# Meeting a Mixed Surface: A Minibinder for a Bacterial Response Regulator

The target is a response regulator from Bacteria, and the binder is a 91-residue minibinder.

Target sequence: METNHKISILVVEDNLDHIELMVKALQKSSRACEIKIARDGQEALEILGLQGKGEKTTKKYIPQLIMLDIRLPKLDGEEVLRKIRNDPRLKLVPVVVLTTSARDDEVKRMYELGANSYIVKPSQFEEFLERIQHIETYWGTINVSPTKSVSFKEEQDES
Starting binder sequence: QSLYGGEITEEQARGALELAREFSKRFDSEEEKEEFERLFEEFLERAREKDPEALILVVRSLLAGMLPPDPKIQADHQIKELRKQIAELDQ

Backbone model:
């Protein structure tokens, strides 16, 4: 049973300097973000419970946002994204691709694979930081976390 | 299993609609902007009763699409995905 009502974010990135910058940005808000880091595609799949065919563990981790570098060691990010979109638990989780280049054919391919958006690193990082704080505030406010309605189905329906 | 099990409130519905309008401001074509907003209104009205979890996930997708400071949003892809989500409500 998850009780953290903050934004849970998976960051898939190999570059330690970029990880540090992203984590600092994500933690700049006083709101607790639950951040998990994967430094390659294999680790990302393990964290998401997509490793192996048999589901040996129940899928308990569903992040609210995945930030995914498409150029990862070992298992590339396109394969990670494909696996996410083919998994019934995860197929609608938002994915923002982190890329060093935004050639039109690469962007089109990322969207065809199911990316929700992309950012070009590092040049777009500063403005990205500002927008993360906006998303966090908005998500906490309209977190349709039916936390208010789920707990009791609303004790008085219909006023 | 429904993560929420509850209904989407009117305030939440208004917020989702406002977000969709902010998202579609980034479309290049007024025709695509209007079509997306119309489809999102239809999706919102139906999903809030039939599948609140799908509504939540679509709203999260819109938020994620607004994260980049200068996003290239492909309106045709967004419209296609929204039509797909609407069609899935009939299942």
């Amino acid at each position: 049973m998850e009780t953290n009502h903050k934004i849970s974010i998976l960051v898939v990135e190999d570059n330690l300097d970029h990880i540090e910058l992203m984590v600092k940005a994500l933690q700049k808000s006083s709101r607790a973000c639950e951040i998990k880091i994967a430094r390659d595609g294999q680790e990302a799949l393990e964290i998401l419970g997509l490793q192996g065919k048999g589901e040996k563990t129940t899928k308990k981790y569903i992040p609210q946002l995945i930030m995914l570098d498409i150029r990862l060691p070992k298992l590339d990010g396109e394969e990670v994204l494909r696996k996410i979109r083919n998994d019934p638990r995860l197929k609608l989780v938002p994915v923002v691709v982190l890329t060093t280049s935004a050639r039109d054919d690469e962007v089109k391919r990322m969207y065809e694979l199911g990316a929700n958006s992309y950012i070009v690193k590092p040049s777009q990082f500063e403005e990205f930081l500002e927008r993360i704080q906006h998303i966090e505030t908005y998500w906490g406010t309209i977190n349709v976390s039916p936390t208010k309605s789920v707990s009791f189905k609303e004790e008085q329906d219909e006023s | 299993q429904s993560l929420y099990g509850g209904e989407i409130t009117e305030e939440q519905a208004r917020g989702a609609l406002e977000l969709a309008r902010e998202f579609s401001k980034r479309f290049d074509s007024e025709e695509e902007k209007e079509e997306f907003e119309r489809l999102f209104e239809e999706f919102l009205e139906r999903a809030r009763e039939k599948d609140p979890e799908a509504l939540i996930l679509v709203v999260r997708s819109l938020l994620a699409g607004m994260l980049p400071p200068d996003p290239k949003i492909q309106a045709d892809h967004q419209i296609k995905e929204l039509r797909k989500q609407i069609a899935e409500l009939d299942q």

The chemical problem is variety. Within one site the target shows greasy side chains (Leu92, Val107, Ile135, Ile142), aromatic rings (Tyr111, Tyr118, Trp139), charges of both signs (Lys91, Asp104, Arg131) and loops with exposed backbone. A binder has to satisfy all of them at once.

Every structure and outcome here was computed, and only experiments could confirm the binding. Each candidate was compared with the template, the best design so far. At first the template had no reliable docked pose, so its contacts could not be read.

## Asp70→Tyr

The first mutation swapped a small acid for a large aromatic in the loop between the binder's helices 3 and 4. What Asp70 touched was unknown. The candidate was predicted to bind more weakly, and the template stayed as it was. Tyr70 had no dependable pose either, so contacts cannot explain the result.

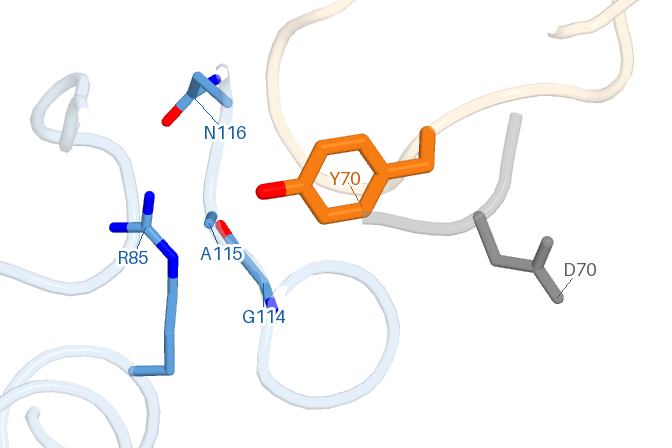
Asp70→Tyr, with the old side chain gray, the new one orange and the target's Arg85, Gly114, Ala115 and Asn116 blue; the old binder is laid onto the new pose. These views use one predicted model apiece and draw its polar contacts as dashes; the text follows the consensus of the predictions, so the two can differ.

## Gln74→Phe

Next came helix 4 of the binder, where polar Gln74 became a greasy ring. Its partners, too, were still unknown. The change was computed to be neutral, and Gln74 was kept. With no trustworthy pose for Phe74, the reason stays open.

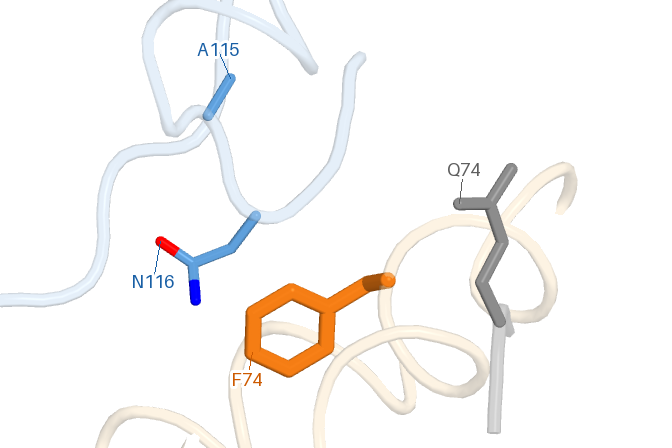
Gln74→Phe near the target's Ala115 and Asn116, with the old binder laid onto the new pose.

## Met66→Pro

Met66 lies in helix 3 of the binder, and its contacts could not yet be read. Putting proline there was computed to be unfavorable, so Met66 stayed. No settled pose emerged, but proline fits poorly inside a helix, which may be the cause.

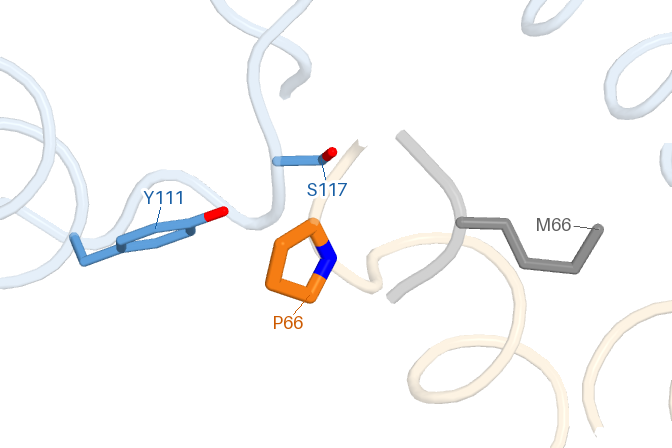
Met66→Pro near the target's Tyr111 and Ser117, with the old binder laid onto the new pose.

## Leu63→Gln

Also in helix 3, greasy Leu63 was exchanged for polar glutamine, again with no known contacts beforehand. This candidate was predicted to bind more tightly, and Gln63 joined the template. The interface could now be read: the Gln63 side chain hydrogen-bonded to the backbone of the target's Tyr138 and lay against Tyr138 and Trp139. Leucine's side chain cannot form such a bond, a likely part of the gain.

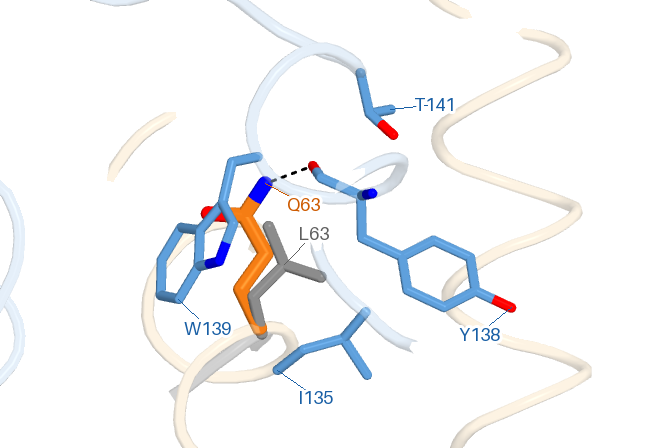
Leu63→Gln near the target's Ile135, Tyr138, Trp139 and Thr141.

## Leu57→Tyr / Pro68→Asn / Pro71→Ala

Three mutations came together. In helix 3, Leu57 rested on the target's Leu92. In the following loop, Pro68 rested on the target's Ser117 and hydrogen-bonded to Arg131 through its own backbone. Pro71, in helix 4, had no steady partner.

The set was computed to be favorable by a large margin, and all three were carried forward. Tyr57 kept Leu92 and added a hydrogen bond to the target's Asn116. The Asn68 side chain bonded to the backbone of Tyr118, and the binder's Gln74 now reached Tyr111. The new polar groups probably helped, though the set does not show which mutation mattered most.

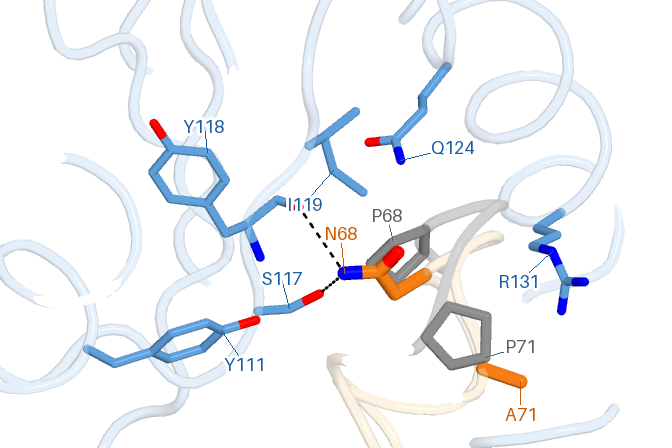
Pro68→Asn and Pro71→Ala near the target's Tyr111, Ser117, Tyr118, Ile119, Gln124 and Arg131.

## Ala16→Gly / Arg60→Lys

Ala16, in helix 1, only grazed the target's Ile142, while Arg60, in helix 3, lay against Pro94. The pair was predicted to bind more weakly, and neither mutation was kept. Gly16 and Lys60 held the same contacts, and the binder's Tyr4 and Gln12 even gained some, on Pro146 and Val144. The contacts do not account for the loss.

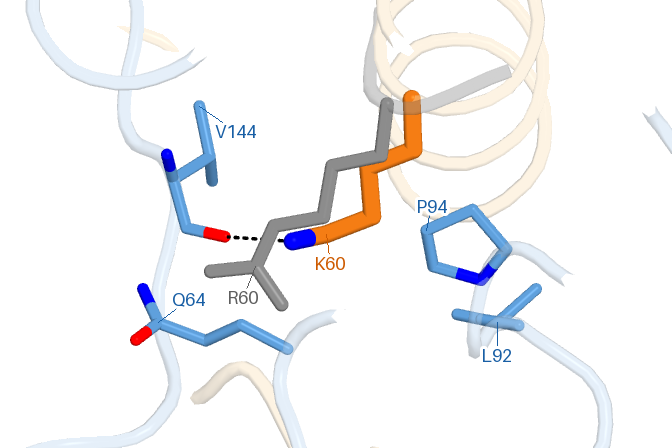
Arg60→Lys near the target's Gln64, Leu92, Pro94 and Val144.

## Gly6→Phe / Gln12→Asn

At the binder's N-terminal end, Gly6 touched nothing steadily and Gln12 only brushed the target's Val144. Changing both left predicted binding about where it was, so the template did not move. Phe6 did settle on Val144 and Asn12 on Ile142, while the binder's Tyr4 moved from Val144 to Pro146. Why these additions brought no benefit is not clear from the contacts.

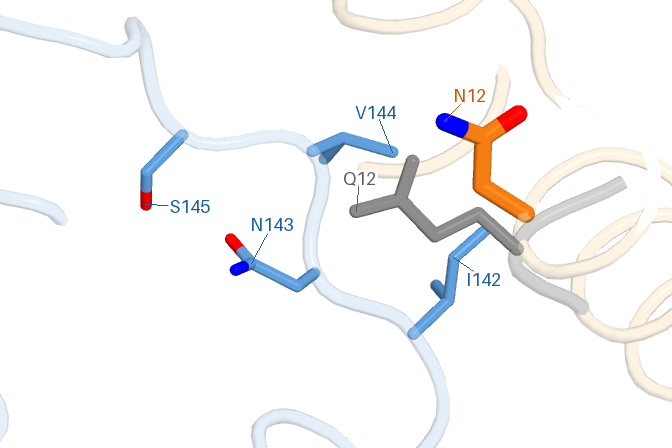
Gln12→Asn near the target's Ile142, Asn143, Val144 and Ser145.

## Leu3→Phe / Gln12→Ala

Leu3, in the N-terminal loop, skimmed the target's Pro146, and Gln12 again had only its light touch on Val144. This candidate was computed to be no better or worse than the template, which was retained. Phe3 found Pro88 and Arg89, and Ala12 made only glancing contact with Ile142, Asn143 and Val144. This edge of the interface may simply tolerate change.

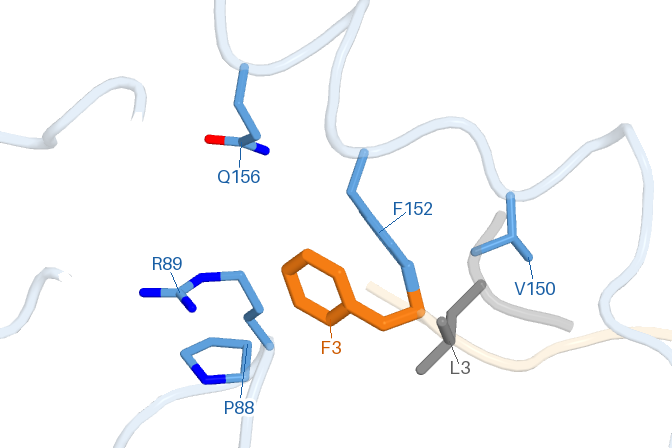
Leu3→Phe near the target's Pro88, Arg89, Val150, Phe152 and Gln156, with the old binder laid onto the new pose.

## Ile73→Arg / Glu81→Gln

Both positions are in helix 4. Ile73 had slight contact with the target's Tyr111, and Glu81 had none that lasted. Together the mutations were computed to be favorable, and both entered the template. Arg73 formed a salt bridge with the target's Asp104, hydrogen-bonded to the backbone of Ala102 and lay against Val107. Gln81 still touched nothing, so the opposite charges at Arg73 and Asp104 are the likelier source of the gain, although the two mutations were not separated.

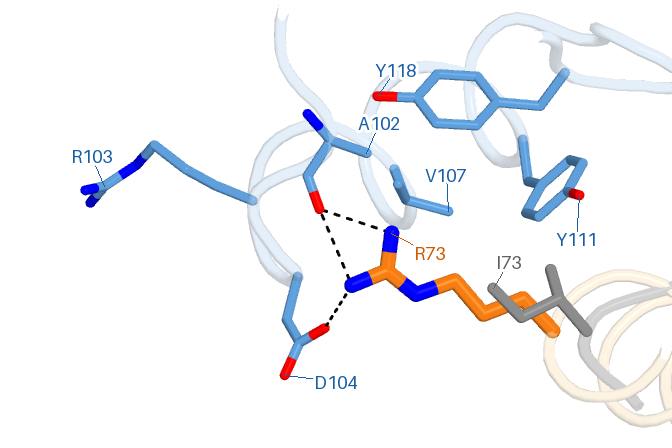
Ile73→Arg near the target's Ala102, Arg103, Asp104, Val107, Tyr111 and Tyr118.

## Gln1→Glu / Glu53→Ile / Gln63→Thr

Gln1 was free of the target. Glu53, in helix 3, lay along the target's Leu92, and Gln63 held the backbone of Tyr138 while touching Trp139. The trio was predicted to bind more weakly and was set aside. Ile53 kept Leu92, and Thr63 kept Tyr138 and Trp139 but lost the hydrogen bond. That loss may have contributed, but the mutations arrived together.

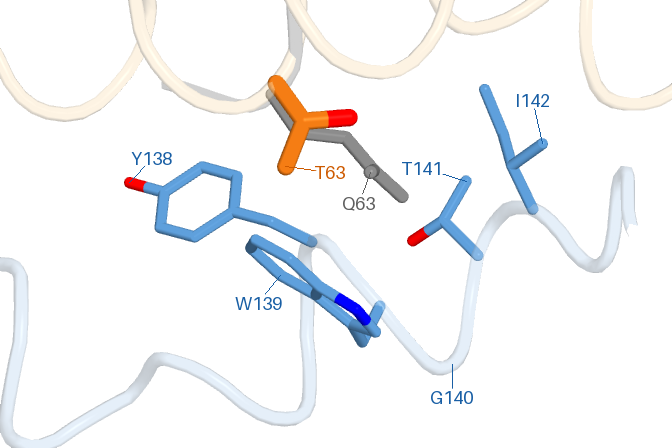
Gln63→Thr near the target's Tyr138, Trp139, Gly140, Thr141 and Ile142.

## Ser24→Ala

Ser24, in helix 1, had no steady contact with the target. Replacing it with alanine was computed to make no real difference, and serine stayed. Ala24 touched nothing either, as expected for a position away from the interface.

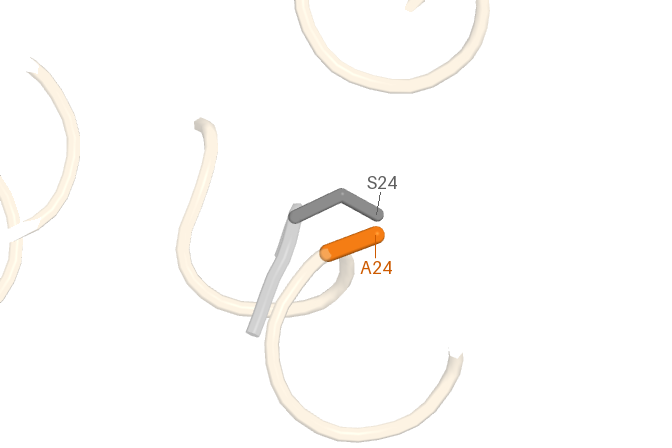
Ser24→Ala, with no target residue close enough to be drawn.

## Glu53→Met / Val59→Ile / Ser61→Arg

All three sit in helix 3. Glu53 lay along the target's Leu92, Val59 against Ile142, and Ser61 hydrogen-bonded to Asn116. As a group the mutations were computed to be unfavorable, and the template was unchanged. Met53 and Ile59 kept their neighbors, but Arg61 touched Asn116 without the hydrogen bond. Bonds from the binder's Ala64 backbone to Ser117 and from Gln74 to the backbone of Asn116 also vanished. These polar losses plausibly explain the result, without singling out one mutation.

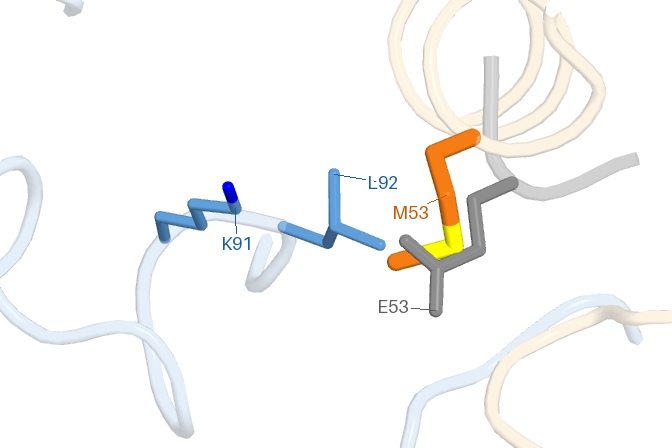
Glu53→Met near the target's Lys91 and Leu92.

## Phe27→Ile / Gln63→Phe / Lys80→Arg

Phe27, in a loop, and Lys80, in helix 4, had no steady partners. Gln63 still bonded to the backbone of the target's Tyr138 and touched Trp139. This candidate was predicted to bind more tightly, and all three mutations were carried forward.

Phe63 gave up the hydrogen bond and settled on Ile135, Trp139 and Ile142. The binder's Leu19 and Glu22 now met Tyr138, and Arg60 bonded to the backbone of Ile142. A large aromatic ring suits such greasy neighbors, so Phe63 is the probable contributor; Ile27 and Arg80 remained without contacts.

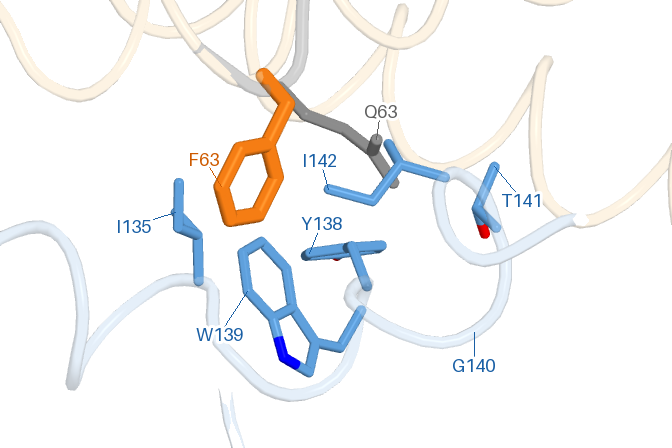
Gln63→Phe near the target's Ile135, Tyr138, Trp139, Gly140, Thr141 and Ile142.

## Glu18→Asp / Asp70→Glu

Glu18, in helix 1, just reached the target's Tyr138, and Asp70, in the loop, just reached Tyr118. Exchanging each acid for the other was computed to be neutral, and the template stood. Both light contacts survived, and so did both negative charges, which fits the lack of change.

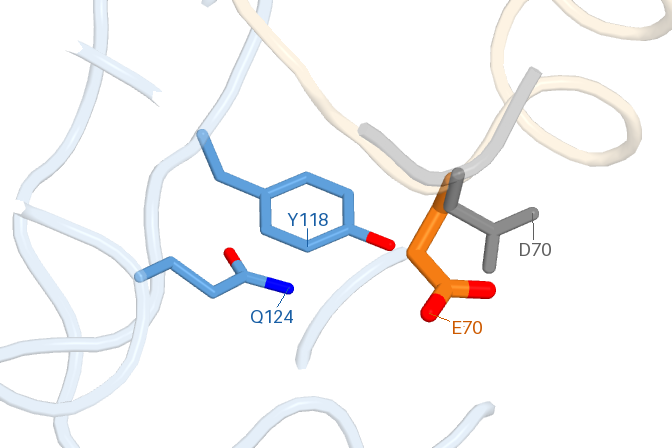
Asp70→Glu near the target's Tyr118 and Gln124.

## Glu18→Ile / Leu19→Met / Ala64→Ser

In helix 1, Glu18 grazed the target's Tyr138 and Leu19 lay against it. In helix 3, Ala64 hydrogen-bonded to Ser117 through its backbone. The combination was predicted to bind much more weakly, and none of it was kept. Ile18 turned to Thr141 and Met19 held Tyr138, but Ser64 lost its backbone bond, Arg60 lost its bonds to the backbone of Leu92 and Ile142, and the whole pose shifted. Losing those bonds probably hurt; which mutation began it is unknown.

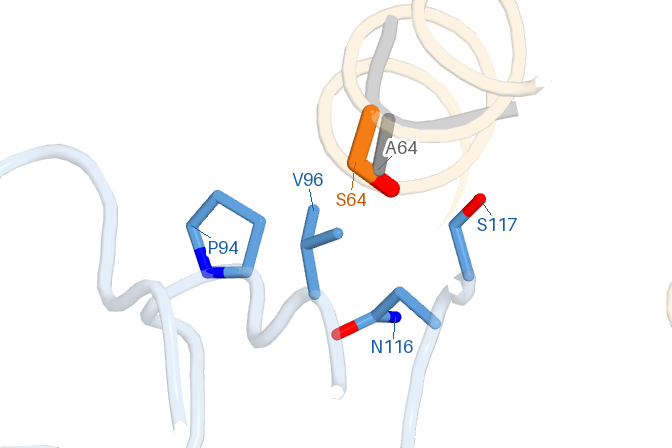
Ala64→Ser near the target's Pro94, Val96, Asn116 and Ser117.

## Asn68→Pro

Asn68, in the loop after helix 3, hydrogen-bonded through its side chain to the backbone of the target's Tyr118 and lay against that ring. Mutated alone to proline, it was computed to be strongly unfavorable, and asparagine was retained. The model no longer gave a dependable pose. Proline's side chain cannot form that hydrogen bond, a likely reason for the loss.

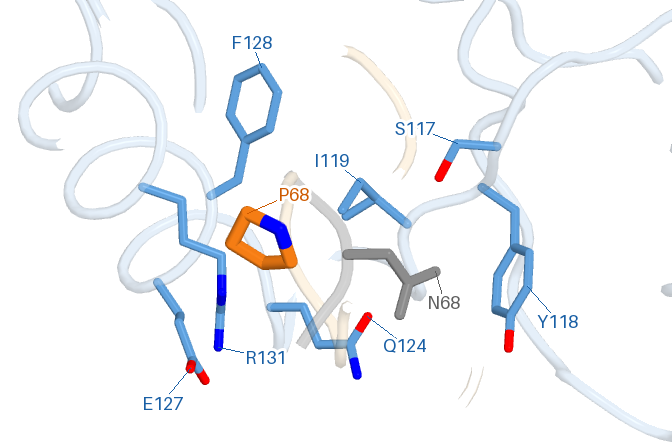
Asn68→Pro near the target's Ser117, Tyr118, Ile119, Gln124, Glu127, Phe128 and Arg131, with the variant laid onto the earlier design's pose.

## Gly15→Lys / Tyr57→Leu / Arg73→Ile

Gly15, in helix 1, brushed the target's Thr141. Tyr57 covered Leu92 and hydrogen-bonded to Asn116. Arg73 paired with Asp104 and bonded to Tyr118 and the backbone of Ala102. The candidate was predicted to bind far more weakly, leaving the template intact. Leu57 kept only Leu92, and Ile73 merely grazed Tyr111 and Tyr118. The lost salt bridge and hydrogen bonds are a reasonable explanation, shared between two positions.

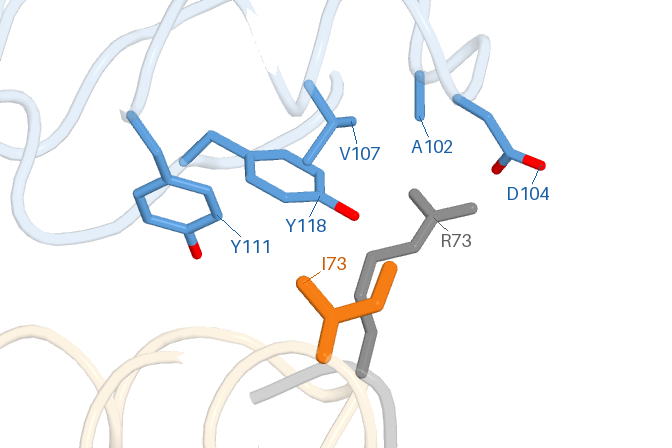
Arg73→Ile near the target's Ala102, Asp104, Val107, Tyr111 and Tyr118.

## The design that emerged

The best design overall was the template left by Phe27→Ile / Gln63→Phe / Lys80→Arg, computed to be far more favorable than the start. It also carries Tyr57, Asn68, Ala71, Arg73 and Gln81.

Final binder sequence: QSLYGGEITEEQARGALELAREFSKRIDSEEEKEEFERLFEEFLERAREKDPEALIYVVRSLFAGMLNPDAKRQADHQIRQLRKQIAELDQ

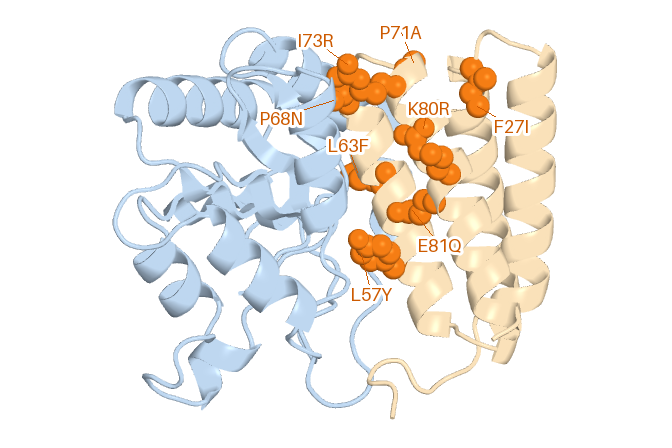
The whole final complex, with the target pale blue, the binder pale orange and the side chains that differ from the start shown as orange spheres.

## What this target wants from a binder

The predictions favor a binder whose helix 3 does most of the work. Position 63 seems to want a large aromatic against the target's Ile135, Trp139 and Ile142; glutamine was a workable step, and threonine appeared in a weaker set. Position 57 favors tyrosine, which covers Leu92 and reaches Asn116, though it was never tested alone. Glu53 is worth keeping: it ends up paired with the target's Lys91, and both sets that replaced it with a greasy residue were predicted to be weaker.

Position 68 gives the clearest lesson, because Asn68→Pro was tested alone: keep a side chain that can hydrogen-bond to the backbone of Tyr118. At position 73, arginine suits the target's Asp104, and isoleucine fared worse in combined tests.

The predictions advise against proline at position 66, tyrosine at position 70, and changes that cost the backbone bond between the binder's Ala64 and the target's Ser117. Positions 3, 6, 12 and 24 look forgiving, so changes there offer little predicted return.